Side-chain chemistry of a minibinder against Pedobacter DinB

A protein surface that mixes hydrocarbon side chains, charged groups and exposed backbone poses a problem of balance: a binder has to cover the greasy parts without burying polar atoms that have no partner. The site considered here, on the damage-inducible protein DinB from Pedobacter, offered such a mixture, mostly on helices and loops.

Target sequence: MLIQELNWFKMIEEFIAYTKLADTKVMDVFSSIDKNLPDAERLFSHILNAQHIWANRIVGLKPVFEVWQEHDKHNFQAISKNNFTLIESCLDNLSLETLVLYYDSRGNEHKNTIGTMFMQMLNHSTYHRGQIVSMLKAAGIEPPATDYILFKRNNLL

Starting minibinder, 69 residues: EDPLARRFRSFGGASEDDLEILLERLEEAAAEGDATPASERLRDMLRPYLSAVSGRSSSRSRRRRRRRR

Folding the sequences together gives this model.
């Protein structure tokens, strides 16, 4: 493995670990409150669905969730766990430089490296998690601390 | 260090149940002629891992005997 390939692998590996932990902290907030937050929950379902869809694209398996499918919040942890089982299996057994041919929801053909597909999945999760944090604040709920640097300072990564 | 122990850390603490579900999906894709090089590689790695873990643990037999919640 070339030195830049090892660096790329370690960056993606850490970004996966960060995303898993940050998503867990959001799920902990949903579990800690009795009332439902439909808009935030719908958006977290979208995070989970996108992770599922991208991971299945990487291996060529058919996704079983639609991109905006809504999940009961009591199923979030199980869905996330299943997603990261596939994601981490792909990281450990497939090359980030492998090109994957796939089709988007409109049937258009695309070709990307596995590393790019991971980056899209992980960046997408961070983007929408930021929106969820804003929704929690607007509802008067203390949002979780999910800044990447806080996890590093606390040796969680 | 045991090579399976390294792989287990890489599997990120995934439960046997989650990995068995993944393997089932990979086997079904292969049986339907839908396997890709990626799904084949995952299947080839996962089969021996789950076989080894099943030989070390009795939790799998409990699941087979009754439905969990």
């Amino acid at each position: 493995m070339l030195i830049q390939e090892l660096n790329w692998f370690k960056m993606i590996e850490e970004f996966i670990a960060y995303t898993k932990l940050a998503d867990t902290k959001v799920m902990d907030v949903f579990s800690s409150i009795d009332k439902n937050l439909p808009d935030a929950e719908r958006l977290f379902s979208h995070i989970l669905n996108a992770q599922h869809i991208w991971a299945n694209r990487i291996v060529g398996l058919k996704p079983v969730f639609e991109v905006w499918q809504e999940h009961d919040k009591h199923n979030f942890q199980a869905i996330s766990k299943n997603n990261f089982t596939l994601i981490e299996s792909c990281l450990d057994n497939l090359s980030l430089e492998t090109l994957v041919l796939y089709y988007d929801s409109r049937g258009n053909e695309h070709k990307n490296t596995i590393g790019t597909m991971f980056m899209q999945m992980l960046n997408h999760s961070t983007y929408h998690r930021g929106q969820i944090v804003s929704m929690l604040k607007a509802a008067g709920i203390e949002p979780p601390a999910t800044d990447y640097i806080l996890f590093k300072r606390n040796n969680l990564l | 260090e045991d090579p399976l122990a390294r792989r287990f850390r890489s599997f990120g603490g995934a439960s046997e149940d989650d990995l068995e579900i993944l393997l089932e999906r990979l086997e079904e894709a292969a049986a339907e002629g839908d396997a890709t090089p990626a799904s084949e590689r995952l299947r080839d790695m996962l089969r021996p891992y789950l076989s080894a873990v099943s030989g070390r643990s009795s939790s799998r037999s409990r699941r087979r005997r009754r439905r969990r919640r």

All structures and binding outcomes below were computed, and none was measured. Each mutant was made from and compared with the current lead, the best design up to that point, which at first was the starting minibinder.

1. The predicted effect of A14->V on binding was strongly negative. Binder A14 sat in a loop and packed against target T85, whereas the valine mutant could not be placed reliably on the target. Valine branches close to the backbone, so it may have crowded that contact or strained the loop. Alanine stayed.

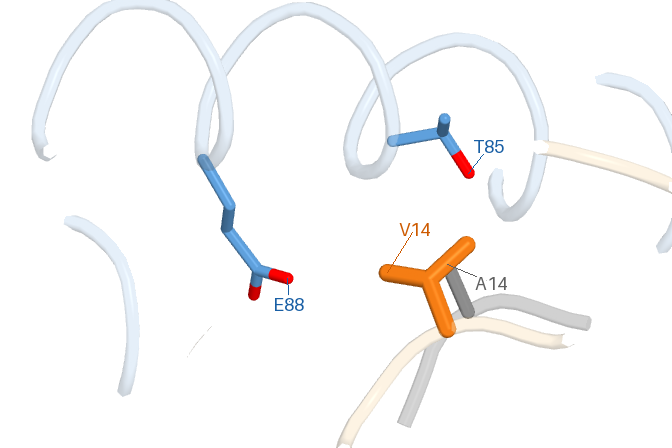
A14->V beside target T85 and E88, with the old side chain in gray, the new one in orange and target residues in blue. In every panel, a dashed line is a polar contact in that particular model; only those that persist from model to model count as bonds in the text.

2. Predicted affinity following L19->E turned out far lower. L19, in binder helix 2, had also rested on target T85, and with glutamate no convincing bound arrangement emerged. Leucine can cover the methyl group of a threonine, while a carboxylate in the same place would probably lose water without gaining a compensating charge. The substitution was dropped.

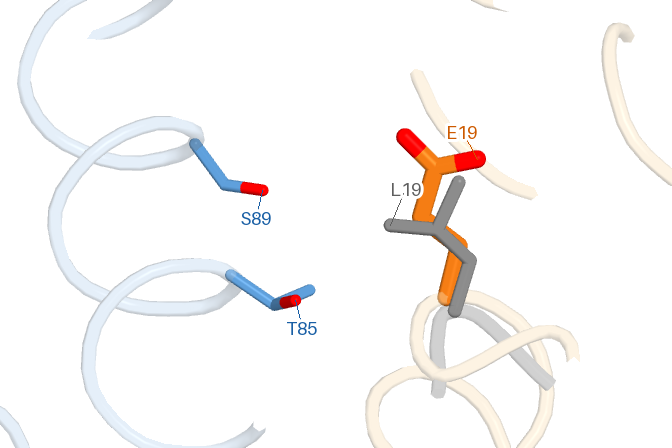
L19->E with target T85 and S89.

3. My read on L26->R, from the prediction, was a large loss in affinity. Farther along helix 2, binder L26 had made a leucine-to-leucine contact with L61 in a target loop. The arginine mutant had no well-defined position on the target, plausibly because a long, charged side chain suited this hydrophobic spot poorly. L26 was kept.

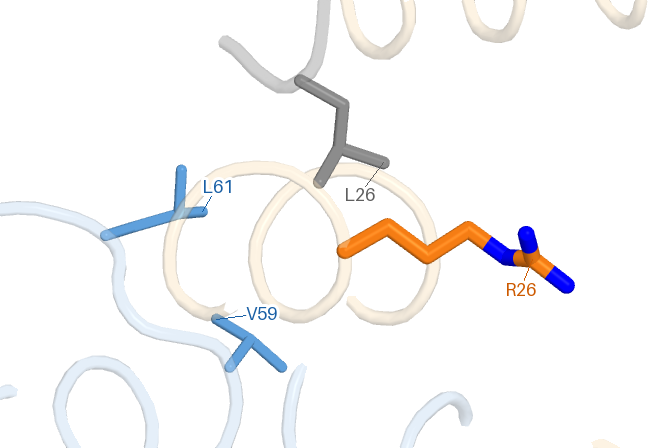
L26->R near target V59 and L61, with the mutant laid onto the earlier design's pose.

4. Under the R25->L substitution, interaction with the target was predicted to be heavily disfavoured. From helix 2, binder R25 had hydrogen-bonded to target N56 and to the backbone of target K62, while lying against target L61. Leucine could offer hydrocarbon but no side-chain hydrogen bonds, which may explain why the mutant gave no dependable complex. The current lead was unchanged.

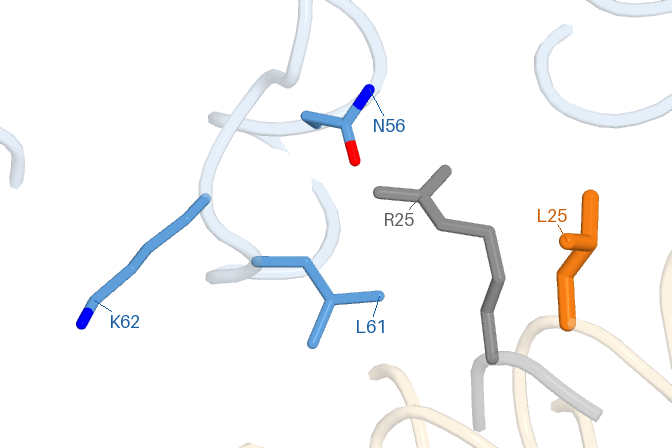
R25->L with target N56, L61 and K62.

5. Put simply, F11->H was expected to leave the binder sticking about as tightly as before. F11, in binder helix 1, had packed against target S89. Histidine instead met target E13, E88 and D92, hydrogen-bonding to D92 and, through its own backbone, to target K20. The backbone of binder R7 also gained a hydrogen bond to target N93. New polar contacts often just replace bonds to water, which may be why these brought no clear advantage. F11 stayed.

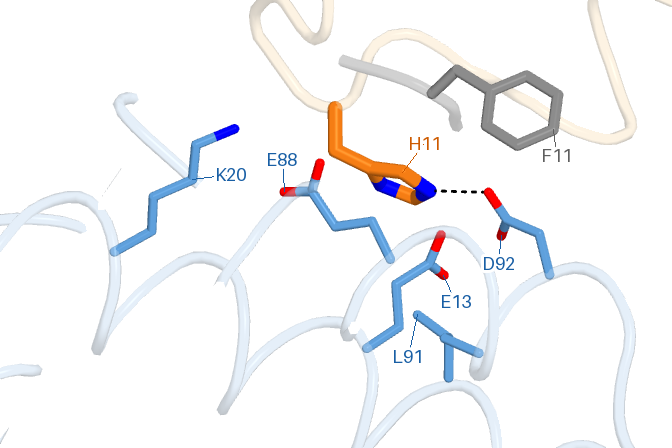
F11->H among target E13, K20, E88, L91 and D92, with the old binder laid onto the new pose.

6. The computed result for R41->S placed it below the current lead. R41, in binder helix 3, had lain against target N93 and L94, and with serine the binder's placement became uncertain. Serine was probably too short to cover the same surface, since arginine supplies a long hydrocarbon stem as well as a charge. Arginine was retained.

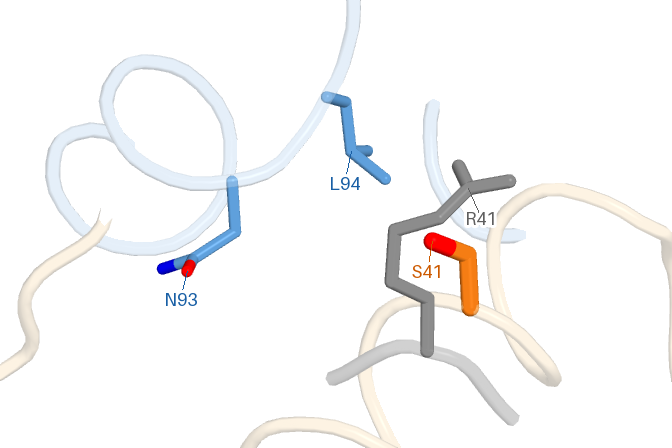
R41->S beside target N93 and L94.

7. The modelled effect of S10->H on binding was neutral. Serine and histidine both packed against target D92 from binder helix 1, although the mutant lost the contact between binder A38 and target V59. The larger ring apparently fitted without finding a new partner, and it was not carried forward.

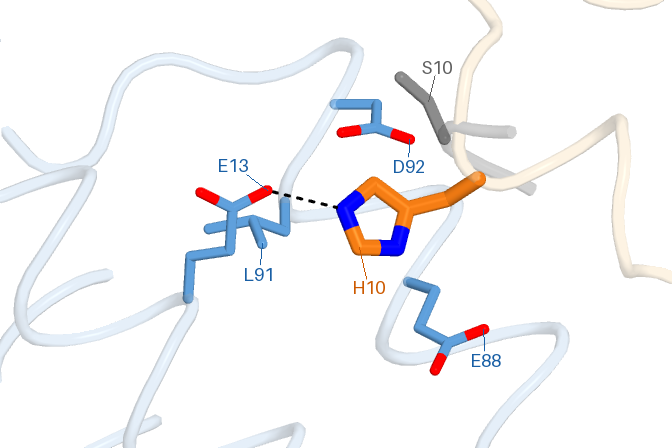
S10->H with target E13, E88, L91 and D92.

8. Predicted affinity following R7->G turned out far higher. Neither residue at this position in binder helix 1 made a lasting contact with the target. The visible gain lay in helix 3, where binder S39 formed a backbone-to-backbone hydrogen bond with target V59. Removing a bulky charge, or loosening helix 1, may have let the binder settle differently, but the contacts did not establish a cause. This mutant became the current lead.

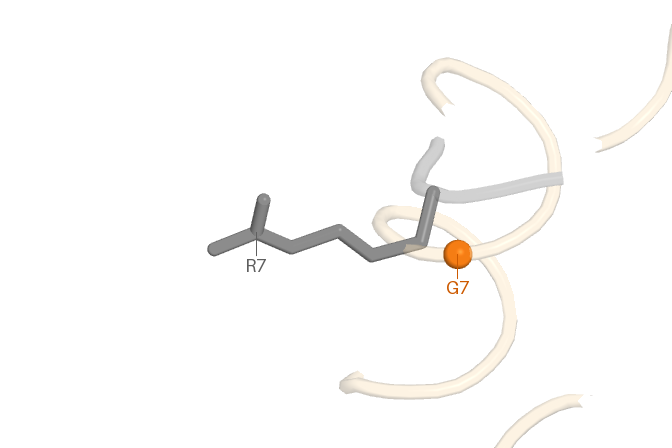
R7->G, with the old binder laid onto the new pose and no target residue close enough to draw.

9. My read on S58->P was probably no real difference in predicted affinity. Position 58 lay in binder helix 4, and neither serine nor proline engaged the target consistently. Proline often disrupts a helix, but any disturbance here seemed not to matter to the interface. The current lead kept S58.

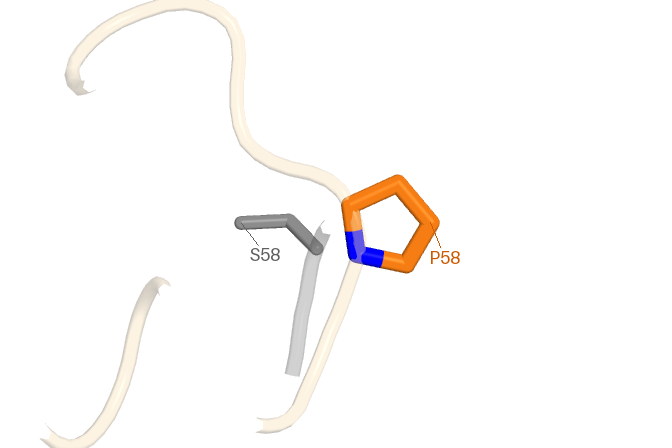
S58->P, with no target residue near enough to be shown.

10. With M45->V, interaction with the target was disfavoured in the prediction. Both side chains packed against target N93 from binder helix 3, but the backbone hydrogen bond between binder S39 and target V59 disappeared. Valine is shorter than methionine and less comfortable in a helix, so it may have altered how helix 3 sat. Methionine stayed.

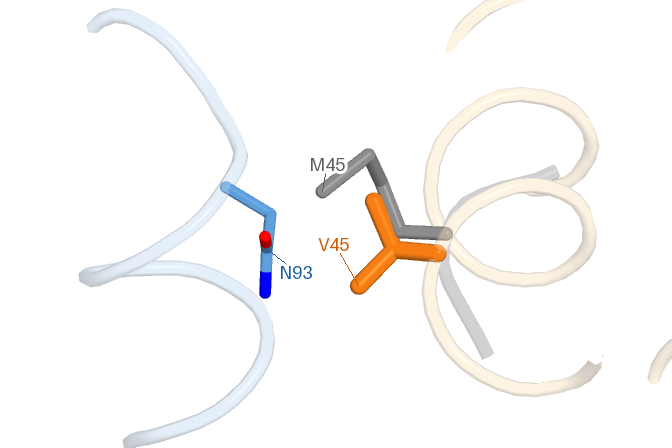
M45->V beside target N93.

11. In short, E32->Y left the modelled binder holding on much as before. E32, in binder helix 2, had only grazed target K62, and tyrosine found no steady partner. Glutamate near lysine can suggest a useful charge pair, but this one apparently contributed little. The substitution was not adopted.

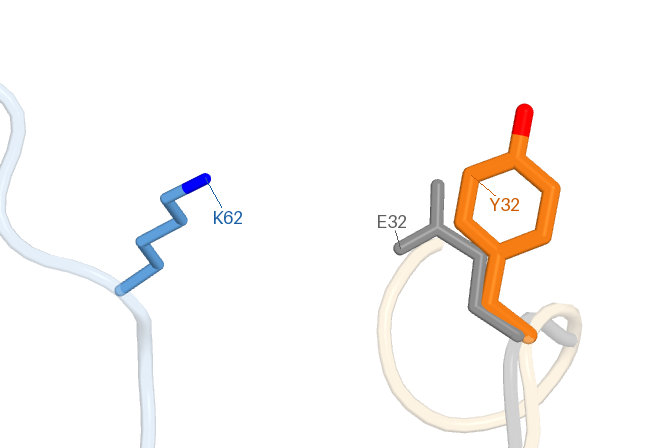
E32->Y near target K62.

12. The prediction for R41->W placed it far below the current lead. Binder R41 had been hydrogen-bonding to the backbone of target N93 and packing against target L94, and the tryptophan mutant yielded no credible docked structure. A broad, rigid ring probably could not reproduce the flexible reach and polar tip of arginine, just as the short serine could not. R41 stayed.

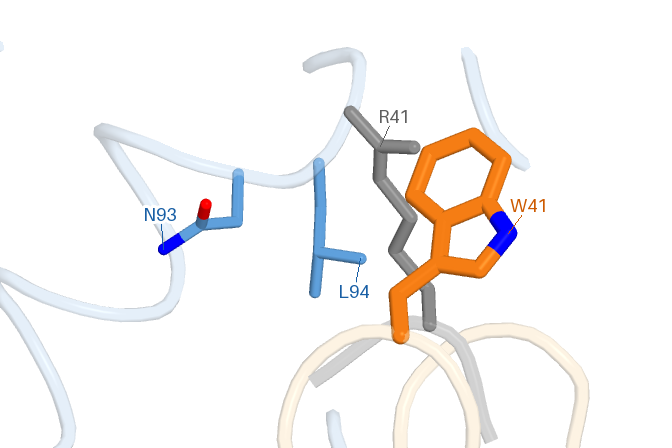
R41->W with target N93 and L94.

13. The computed effect of S39->A on binding was neutral. S39, in binder helix 3, had packed against target V59 and shared a backbone hydrogen bond with it. Alanine only brushed V59, and binder A38 lost its contact with the same residue. Since these losses cost little, that hydrogen bond alone was unlikely to explain the earlier gain from R7->G. Serine was kept.

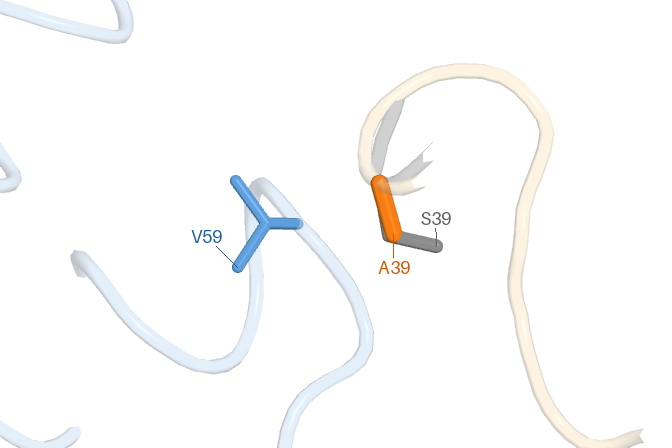
S39->A beside target V59.

14. Modelled affinity following A38->Q turned out higher. A38, in binder helix 3, had packed against target V59 and L94. Glutamine preserved both contacts and added a hydrogen bond to the backbone of target I58. Its methylene groups presumably maintained the hydrophobic packing while its amide reached a polar partner unavailable to alanine. The mutant became the current lead, now carrying R7->G/A38->Q.

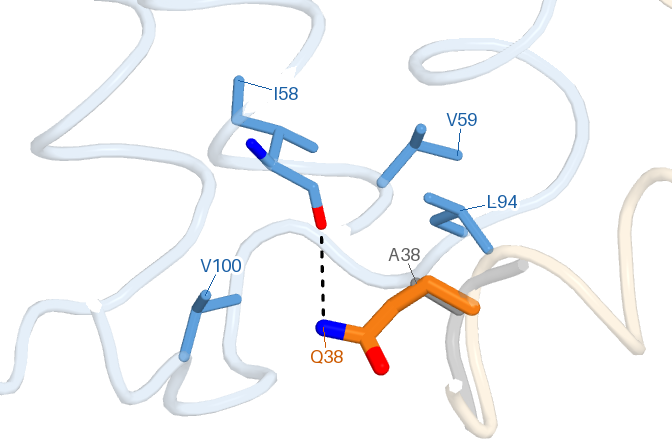
A38->Q among target I58, V59, L94 and V100.

15. My read on M45->V, tried again with Q38 in place, was a loss in predicted affinity. Valine still touched target N93, as methionine had. Elsewhere, binder S15 gained a hydrogen bond to target K81, while binder S10 lost one to target N93. In both backgrounds, then, valine kept the local contact but changed distant ones, which suggested a shift in how the binder was seated. M45 was retained.

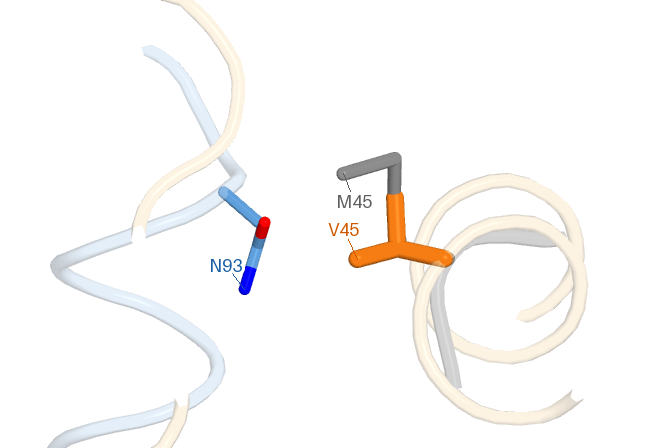
M45->V and target N93.

16. Under the R56->D substitution, the modelled interaction was essentially unaffected. Position 56 lay in a binder loop, with no persistent target contact before or after. Even reversing the charge made little difference, probably because the side chain had no partner on the target. The current lead stood.

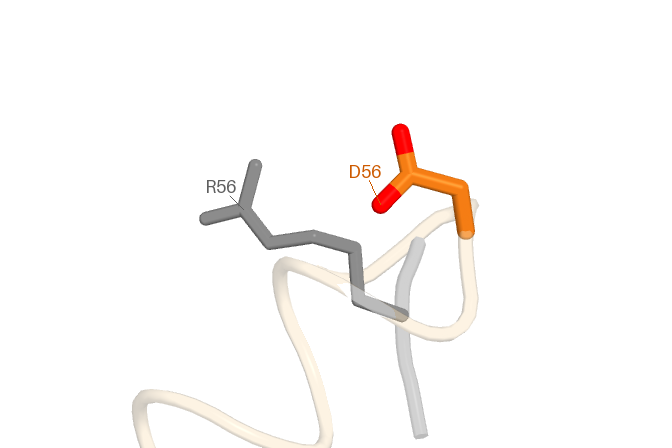
R56->D, with no target residue within drawing range.

17. Put simply, R25->E was predicted to make the binder stick far less tightly. Glutamate kept none of arginine's contacts with target N56, L61 and K62. Binder D18 and L19 also came off target T85, and binder L26 came off target L61. New packing of binder F11, D18 and L22 against target N93, K81 and T85, respectively, did not compensate. Like leucine, a charged glutamate side chain cannot donate hydrogen bonds, so both results pointed to a need for a long donor. R25 stayed.

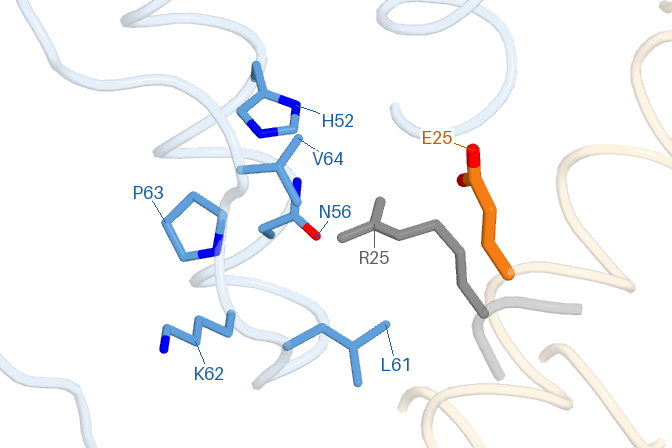
R25->E with target H52, N56, L61, K62, P63 and V64.

18. The computed result for S58->P, now made with Q38 present, placed it about level with the current lead. As before, neither residue in binder helix 4 held a contact with the target, consistent with a position outside the interface. Proline was not carried forward.

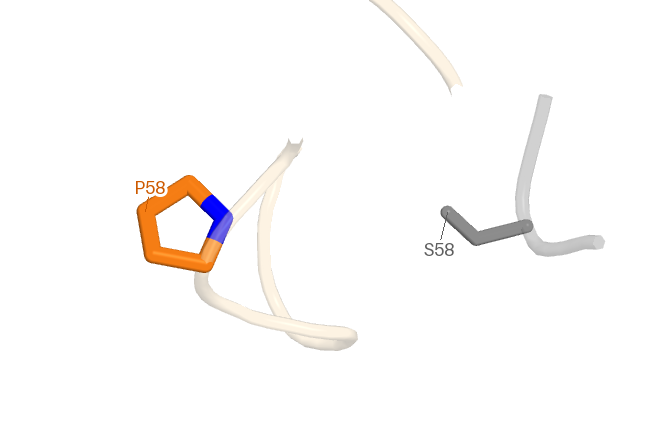
S58->P, with the old binder laid onto the new pose and no target residue near enough to draw.

19. The predicted effect of E28->A on binding was neutral. Although binder E28 shared helix 2 with R25 and L26, neither it nor alanine made a stable target contact. Alanine suits a helix well and presumably left those neighbours undisturbed. E28 was kept.

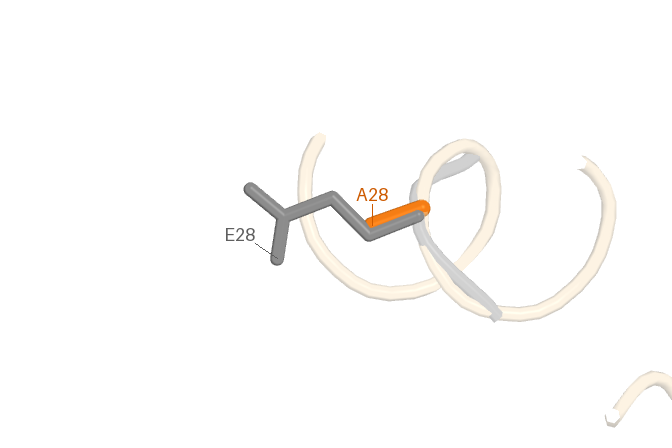
E28->A, with no target residue close enough to appear.

The best design overall carried R7->G/A38->Q. It was predicted to bind far better than the starting minibinder, and its interface was modelled with confidence.

Final sequence: EDPLARGFRSFGGASEDDLEILLERLEEAAAEGDATPQSERLRDMLRPYLSAVSGRSSSRSRRRRRRRR

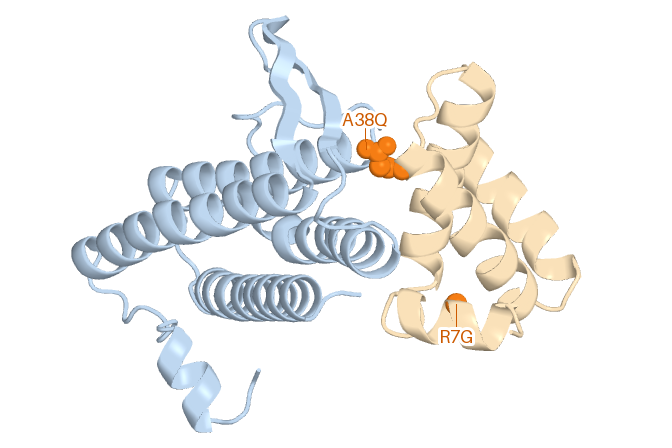
The whole final complex, with the target in pale blue, the binder in pale orange and the substitutions R7->G/A38->Q as orange spheres.

Taken together, the predictions favoured a binder that combined hydrophobic packing with hydrogen bonds to the target's backbone, mainly from helices 2 and 3. On helix 2, they favoured leucine at binder positions 19 and 26, against target T85 and L61, and a long hydrogen-bond donor, R25, reaching target N56 and the K62 backbone. Binder L22 covered target L86, and binder D18 formed a salt bridge with target K81 and a hydrogen bond with target N82, although neither position was varied.

On helix 3, the predictions favoured long, flexible side chains. Binder Q38 and R41 bonded to the backbone of target I58 and N93, respectively, while both packed against target L94, and methionine was preferred to valine at binder position 45. The untested binder residues L42 and, in the preceding loop, T36 added contacts around target V59. In helix 1, glycine was strongly preferred to arginine at position 7, for reasons the contacts left open. Binder positions 10, 11 and 39 touched the target but tolerated the substitutions tried, and changes at 28, 32, 56 and 58 made little difference.

The predictions argued against putting a charge in place of binder L19 or L26, valine at 14 or 45, leucine or glutamate at 25, and serine or tryptophan at 41. Where an added hydrogen bond from a substituted side chain accompanied a predicted gain, as with Q38, the existing hydrophobic packing had been kept.